# Side-chain choices in a minibinder for a bacterial thioredoxin family protein

The target is a bacterial protein of the thioredoxin family. Its site combines a largely hydrophobic helical surface with neighboring, more polar loops.

Target sequence: MRKNGFTFLIFLLSILLFTSKGYAGELKWEHSAVSAFFKAMSEKKKIVLFVGRDECGQCRYMRTQVFESEKPAVKNLLKERFVLWFGDVDQDTDWRPVAHGLSEIPLPLICLIDPDSGNVYEDRTTGIQHGPEFYARLLKHASNEKKPGPSSSTGMSQAE

Starting minibinder, 90 residues: DKRRAERFITALELIAEHKDMKREEFEKLAREKLGDKASEEEIEAALKSAKVFYFYEGDRVKLWAPVEGENWESILEELEEFSEEVEEEE

The predicted pose of the binder on its target:
Amino acid sequence: MRKNGFTFLIFLLSILLFTSKGYAGELKWEHSAVSAFFKAMSEKKKIVLFVGRDECGQCRYMRTQVFESEKPAVKNLLKERFVLWFGDVDQDTDWRPVAHGLSEIPLPLICLIDPDSGNVYEDRTTGIQHGPEFYARLLKHASNEKKPGPSSSTGMSQAE
Amino acid sequence: DKRRAERFITALELIAEHKDMKREEFEKLAREKLGDKASEEEIEAALKSAKVFYFYEGDRVKLWAPVEGENWESILEELEEFSEEVEEEE
């Protein structure tokens, strides 16, 4: 392995490319509660909190087979309508307020949060969800988006 | 939007600086920090959004313990850069 700064940069790029194939496709994960709430409020989005750890098979299933699935519907909806927040049970503690009232938390914990509601307990699940069920869950929350104004049909209908 | 998010951050900074204060004092300081730029409804919305990170114990405001250890300096810097990007997209 090359030891100079150029080699180090290539190594970092390889790590980034590897993660973008697995976890960091076009999805961006926030690692703090504060940044997740701030960004969701700024962009008028909801939050998906995913609490897990690296050594968790069900967590890996959600990441690779649901979030980053070859079928892009979930990934596209996550990217466009949600801020993603990862709570690492081994490294982070700021997700614990959302887990309040749960005595044991089988991983992964997945929470859908409206940052403006003041109530983070309304949609919490533990364990995996397969793609179609998770997509329907996301779509229910995404349908509450603020409208951007008149329909974008002007782009196609008026051109002709 | 950005301004709502900024009011949320201001409320959290107050809580982080004053980890254990009387409820009335916290609400007064929040209104002073948010000032003339926000209506009472907007101030209440910011405090409501920040509520997941604090709680009242009797007449005192307390941080939820896991949030106390956050690296606020790094978080705020990242959020300022993000806020500039959002502003350009309007």

On the target, one helix presents Ala33, Val34, Phe37, Phe38, Met41 and Ser42. Beside it lie the stretch from Thr93 to His100 and a loop from Pro115 to Tyr121.

All structures and changes in binding described here are computed, and none was measured at the bench. Each design makes one substitution in the running best, initially the starting binder, and is compared with it.

## 1. Position 8

In the binder's first helix, Phe8 rests against the target's Phe37 and Met41. What follows from changing phenylalanine 8 to methionine?

The substitution is predicted to weaken binding. The variant cannot be placed reliably on the target, so its contacts are unknown. A flexible chain may fill this hydrophobic space less well than a flat ring.

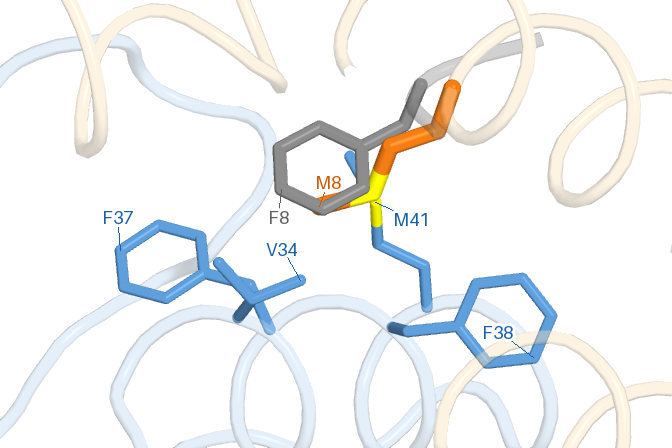
Phenylalanine 8 to methionine, overlaid on the earlier pose, with the old side chain gray, the new one orange and target Phe37 and Met41 blue. Only one of the repeated predictions is pictured each time, with dashes for its possible hydrogen bonds; the description keeps to bonds found in a majority of the models.

## 2. Position 49

Ser49, in the binder's third helix, hydrogen-bonds to the backbone of target Pro115. How does serine 49 to glycine fare?

This design is a poorer predicted binder, and its placement is uncertain. Glycine removes the side chain and tends to loosen helices, either of which could contribute.

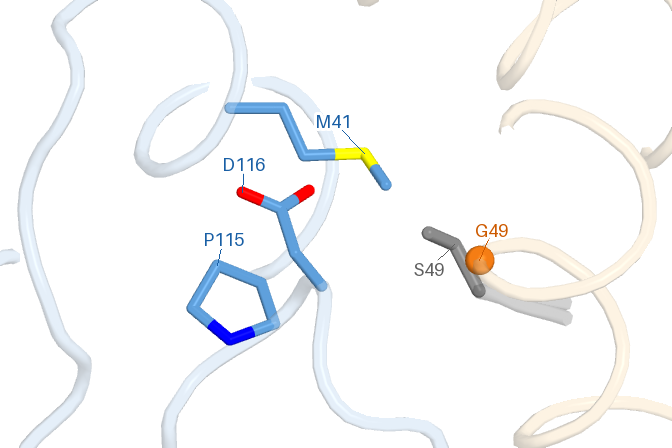
Serine 49 to glycine, overlaid on the earlier pose, near target Met41, Pro115 and Asp116.

## 3. Position 8

What if the binder ring touching target Phe37 and Met41 gives way to an amide, with phenylalanine 8 to asparagine?

The change is predicted to be deleterious. No dependable arrangement of the complex emerges, but a small polar group is probably a poor match for these nonpolar neighbors.

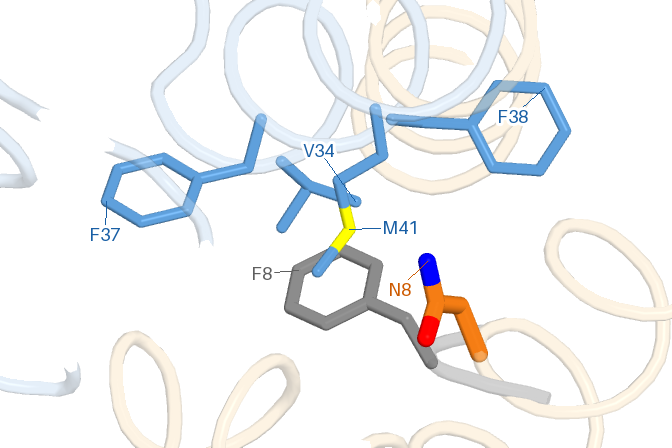
Phenylalanine 8 to asparagine, overlaid on the earlier pose, beside target Phe37 and Met41.

## 4. Position 82

From the binder's fourth helix, Phe82 contacts target Phe38, Lys39, Ser42 and Glu43. What is the effect of phenylalanine 82 to tryptophan?

It is predicted to destabilize the complex. The new contacts cannot be assigned with confidence, though the larger indole may be hard to accommodate against the target helix.

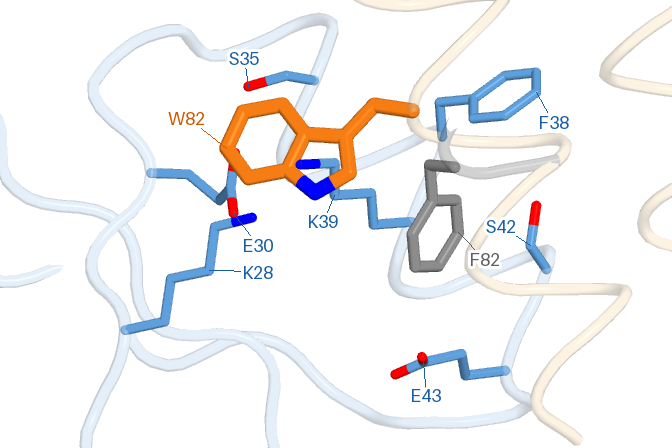
Phenylalanine 82 to tryptophan, overlaid on the earlier pose, with target Phe38, Lys39, Ser42 and Glu43.

## 5. Position 53

Phe53, in the binder's third helix, lies against target Ala33 and Phe37. What does phenylalanine 53 to methionine do?

Methionine is predicted to impair binding, and the binder's position becomes uncertain. Hydrophobicity alone seems insufficient here, perhaps because a rigid ring fits better against target Phe37.

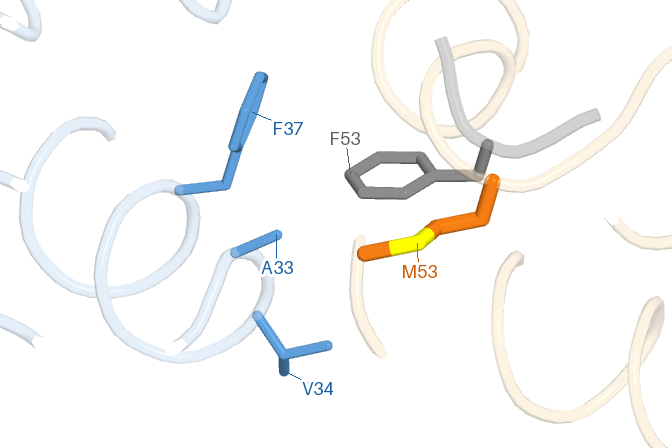
Phenylalanine 53 to methionine beside target Ala33, Val34 and Phe37.

## 6. Position 53

Suppose the same binder ring, next to target Ala33 and Phe37, gains a hydroxyl. How does phenylalanine 53 to tyrosine compare?

This too is a poorer predicted binder, with no trustworthy geometry to inspect. The hydroxyl may crowd the site or be buried without a hydrogen-bond partner. The starting binder remains the running best.

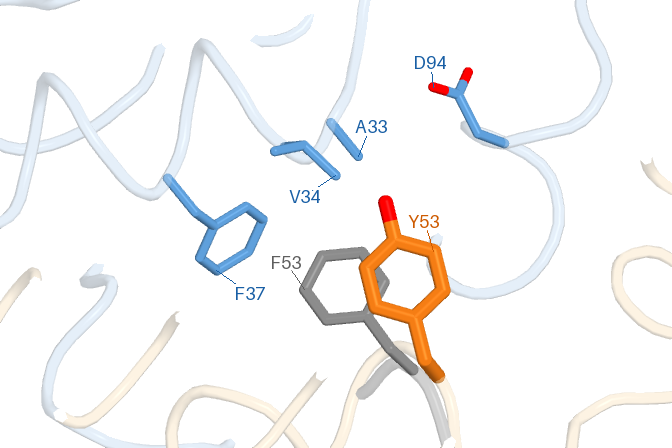
Phenylalanine 53 to tyrosine with target Ala33, Val34, Phe37 and Asp94.

## 7. Position 1

At the binder's amino terminus, Asp1 forms a backbone-to-backbone hydrogen bond with target Met41. What comes of aspartate 1 to serine?

The substitution is predicted to be beneficial and is carried forward. Ser1 makes the same bond, so the contacts do not explain the gain. Removing a negative charge near the binder Arg4 salt bridge to target Asp116 is one possible reason.

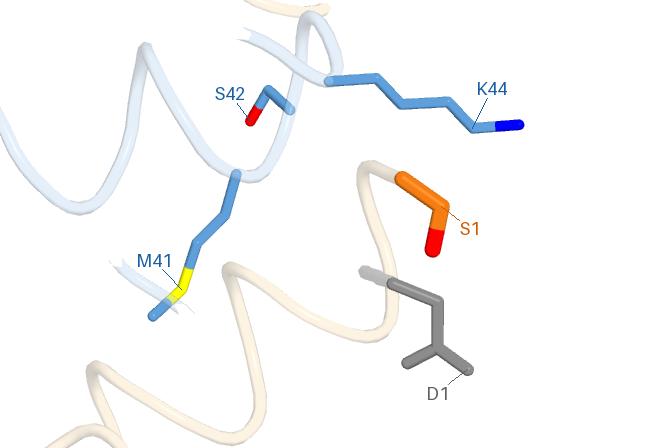
Aspartate 1 to serine near target Met41, Ser42 and Lys44.

## 8. Position 8

Binder Phe8 still sits against target Phe37 and Met41. What happens with phenylalanine 8 to tyrosine?

It is predicted to weaken binding greatly, and no reliable bound arrangement is found. Burying a hydroxyl among hydrophobic side chains is likely costly. Together with methionine and asparagine, this suggests that the position needs both a ring and a nonpolar surface.

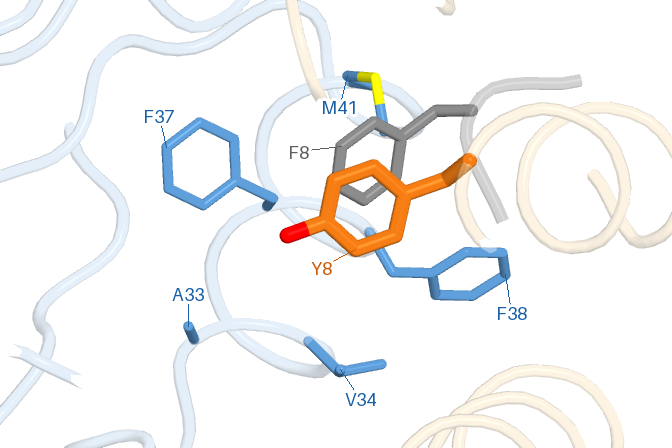
Phenylalanine 8 to tyrosine among target Val34, Phe37, Phe38 and Met41.

## 9. Position 72

Trp72, in the binder's fourth helix, covers target Val34. How does the complex respond to tryptophan 72 to arginine?

Arginine is predicted to destabilize it severely. Its contacts are unresolved, but exchanging a broad aromatic face for a flexible, charged chain plausibly leaves the valine poorly covered.

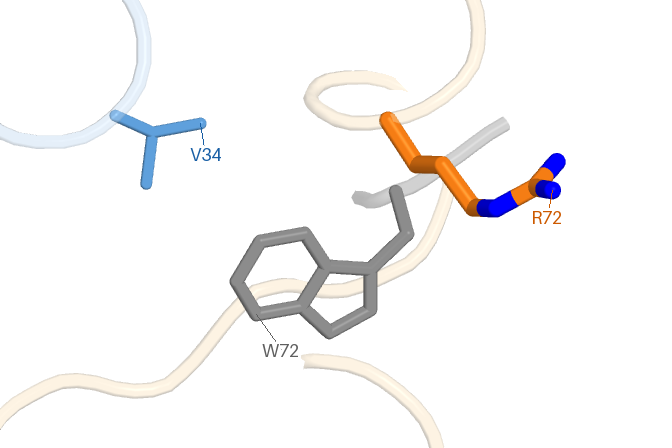
Tryptophan 72 to arginine next to target Val34.

## 10. Position 67

Val67 lies in a binder loop and makes no consistent contact with the target. What results from valine 67 to tyrosine?

The substitution is predicted to strengthen binding greatly and joins Ser1 in the running best. Tyr67 reaches target Ala33, Asp94 and Pro97 and hydrogen-bonds to the Asp94 backbone. It probably fills space that valine cannot reach, with a partner available for its hydroxyl.

Contacts also shift elsewhere. Binder Ser1 gains a backbone hydrogen bond with target Ser42, and binder Arg4 trades packing against target Asp116 for Met41 and Lys44. Binder Ser49 loses its bond to target Pro115, and binder Val52 leaves target Pro97.

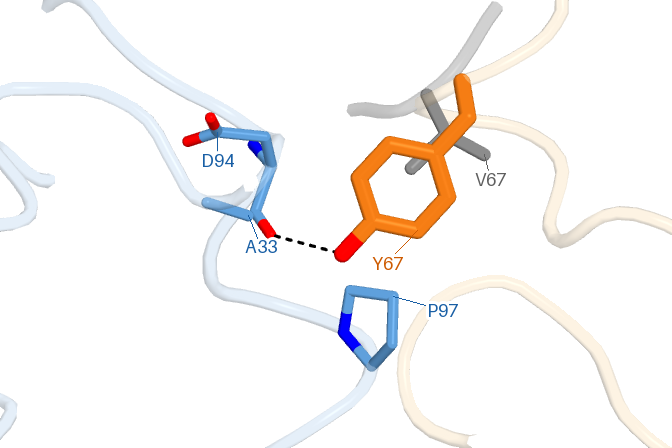
Valine 67 to tyrosine with target Ala33, Asp94 and Pro97.

## 11. Position 48

Lys48, in the binder's third helix, touches target Ser117. What should we expect of lysine 48 to histidine?

Histidine is predicted to impair binding, so lysine stays. His48 contacts target Ser117 and Gly118 and hydrogen-bonds to the backbone of target Asp116. These added contacts do not account for the result, a reminder that a new hydrogen bond need not be a net gain.

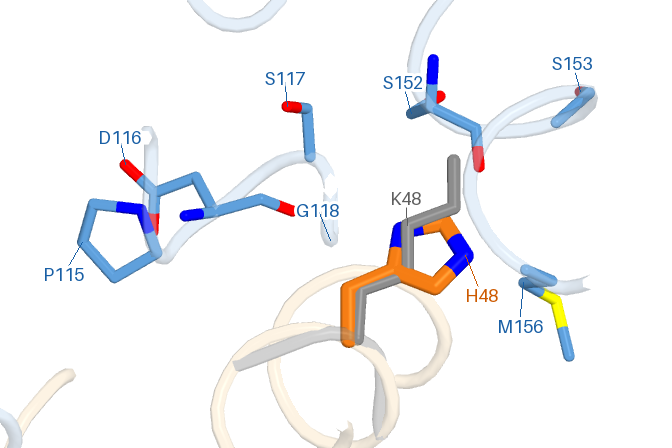
Lysine 48 to histidine, with the old binder overlaid on the new pose, near target Asp116, Ser117 and Gly118.

## 12. Position 64

The binder's loop residue Trp64 leans on target Pro97 and His100. What does tryptophan 64 to asparagine change?

The substitution is predicted to be neutral and is not retained. Asn64 keeps the Pro97 contact and loses His100, suggesting that the large ring contributes little here.

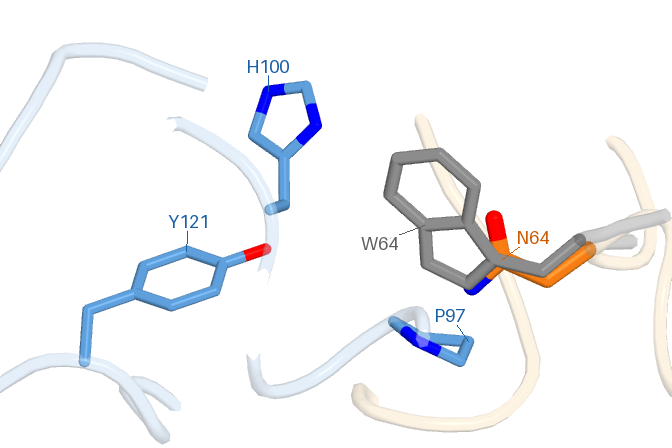
Tryptophan 64 to asparagine beside target Pro97, His100 and Tyr121.

## 13. Position 51

Lys51, in the binder's third helix, meets target Gly118. How does lysine 51 to arginine turn out?

Predicted binding is essentially unchanged, and the running best keeps lysine. Arg51 only grazes target Gly118 and Tyr121. Both side chains are long and positive, which may make them interchangeable here.

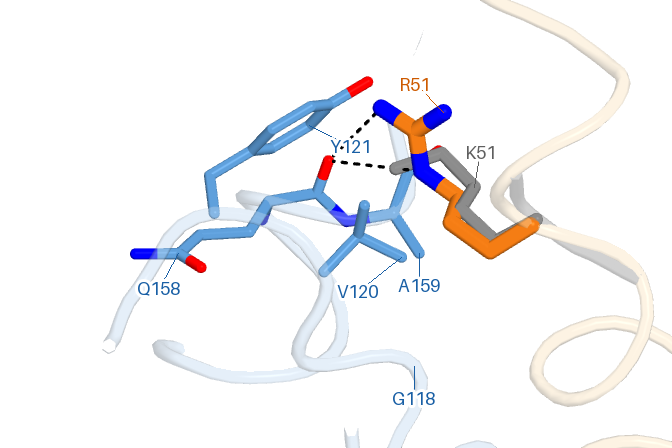
Lysine 51 to arginine, with the old binder overlaid on the new pose, near target Gly118, Val120 and Tyr121.

## 14. Position 67

Binder Tyr67 contacts target Ala33, Asp94 and Pro97 and bonds to the Asp94 backbone. What is the consequence of tyrosine 67 to phenylalanine?

The design is a poorer predicted binder, so tyrosine remains. Phe67 touches the same residues without the hydrogen bond, which suggests that the hydroxyl matters.

Distant shifts may also contribute. Binder Ser1 loses its bond to target Ser42, and binder Arg4 moves from target Met41 and Lys44 back to Asp116. Binder Leu12 gains contact with target Val34, and binder Ser49 regains its bond to target Pro115.

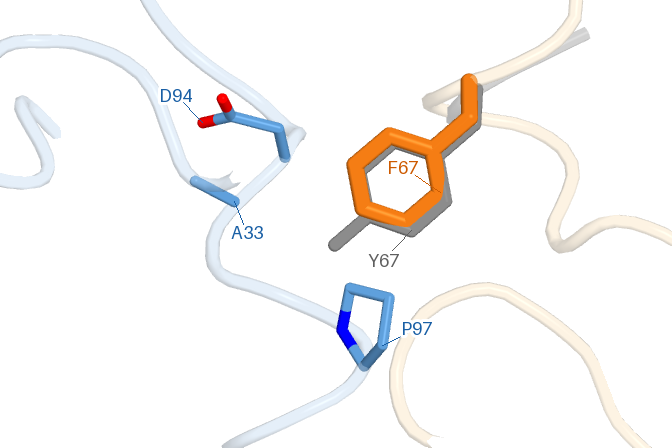
Tyrosine 67 to phenylalanine with target Ala33, Asp94 and Pro97.

## 15. Position 82

In the running best, Phe82 rests on target Phe38. What follows from phenylalanine 82 to tyrosine?

This substitution is predicted to be neutral and is not carried forward. Tyr82 preserves the contact, and its hydroxyl may point toward solvent. The position seems to accept a phenyl-sized ring more readily than an indole, although tryptophan was tried in an earlier background.

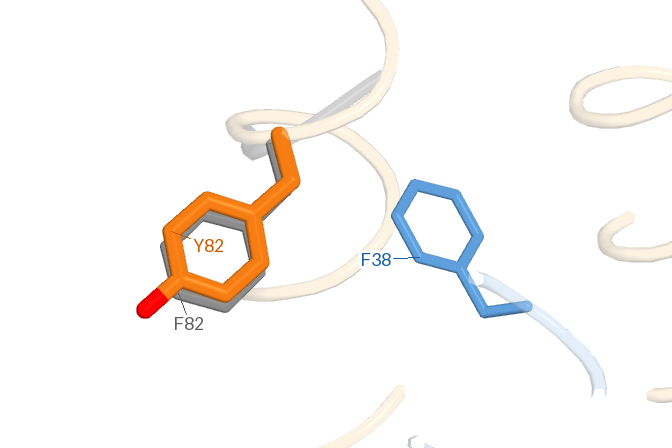
Phenylalanine 82 to tyrosine against target Phe38.

## 16. Position 27

Glu27, in the binder's second helix, has no persistent target contact. What does reversing its charge, glutamate 27 to lysine, do?

It is predicted to improve binding, and this design becomes the running best. Lys27 also makes no lasting contact, so the interface offers no direct explanation. An effect on overall charge or on the binder's own fold is possible.

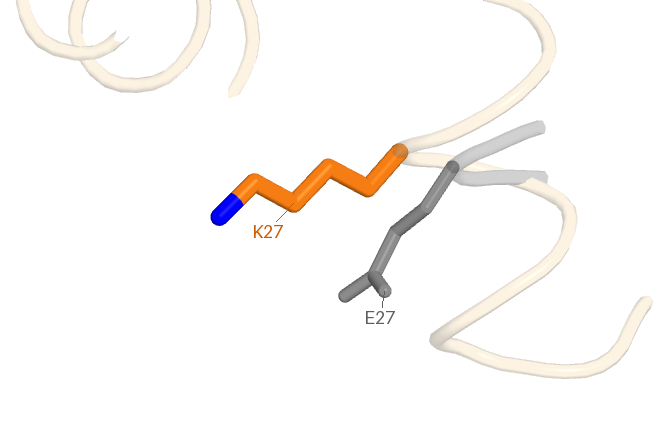
Glutamate 27 to lysine, with no target residue near enough to be drawn.

## 17. Position 79

Leu79, in the binder's fourth helix, nestles against target Val34 and Phe38. How does leucine 79 to phenylalanine fare?

The substitution is predicted to be strongly deleterious, and leucine is kept. Phe79 touches the same residues, but binder Ser1 loses its backbone bond to target Met41, and binder Glu70 approaches the similarly charged target Asp94. The bulkier ring may push the binder out of its favored position.

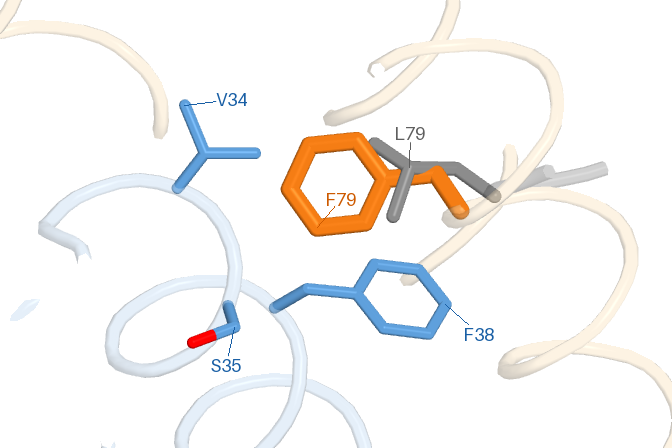
Leucine 79 to phenylalanine beside target Val34, Ser35 and Phe38.

## What the target asks of a binder

The best design overall combines aspartate 1 to serine, glutamate 27 to lysine and valine 67 to tyrosine. It is a far better predicted binder than the starting design, and its interface is modelled with confidence.

Final sequence: SKRRAERFITALELIAEHKDMKREEFKKLAREKLGDKASEEEIEAALKSAKVFYFYEGDRVKLWAPYEGENWESILEELEEFSEEVEEEE

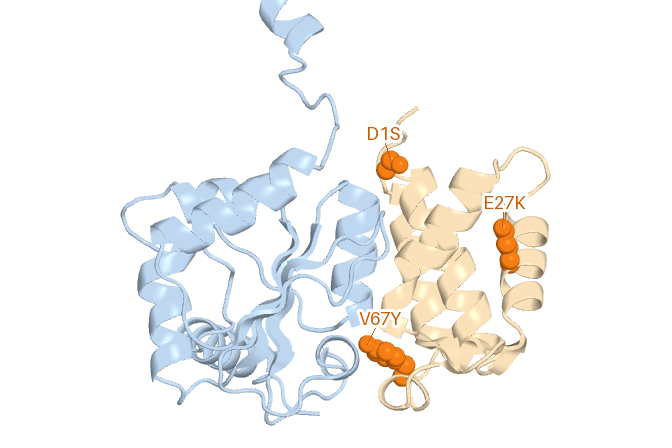
The final complex, with the target pale blue, the binder pale orange and the substituted side chains as orange spheres.

The predictions favor a closely fitted hydrophobic face over target Ala33, Val34, Phe37, Phe38 and Met41. On the binder, that means phenylalanine at 8 and 53, tryptophan at 72, leucine at 79, and phenylalanine or tyrosine at 82. Tyrosine at 67 extends this face to target Pro97 and bonds to the backbone of target Asp94.

Along the target loop beginning at Pro115, binder Lys48 and Ser49 are preferred to the alternatives tried, while binder positions 51 and 64 tolerate arginine and asparagine, respectively. Binder Ser1 and Lys27 are favored over acidic residues, for reasons the contacts leave open.

The predictions argue against methionine or polar groups at binder positions 8 and 53, glycine at 49, arginine at 72, and the extra bulk of phenylalanine at 79 or tryptophan at 82. An aromatic hydroxyl appears to help where the target offers it a hydrogen-bond partner and to hurt within the hydrophobic center of the site.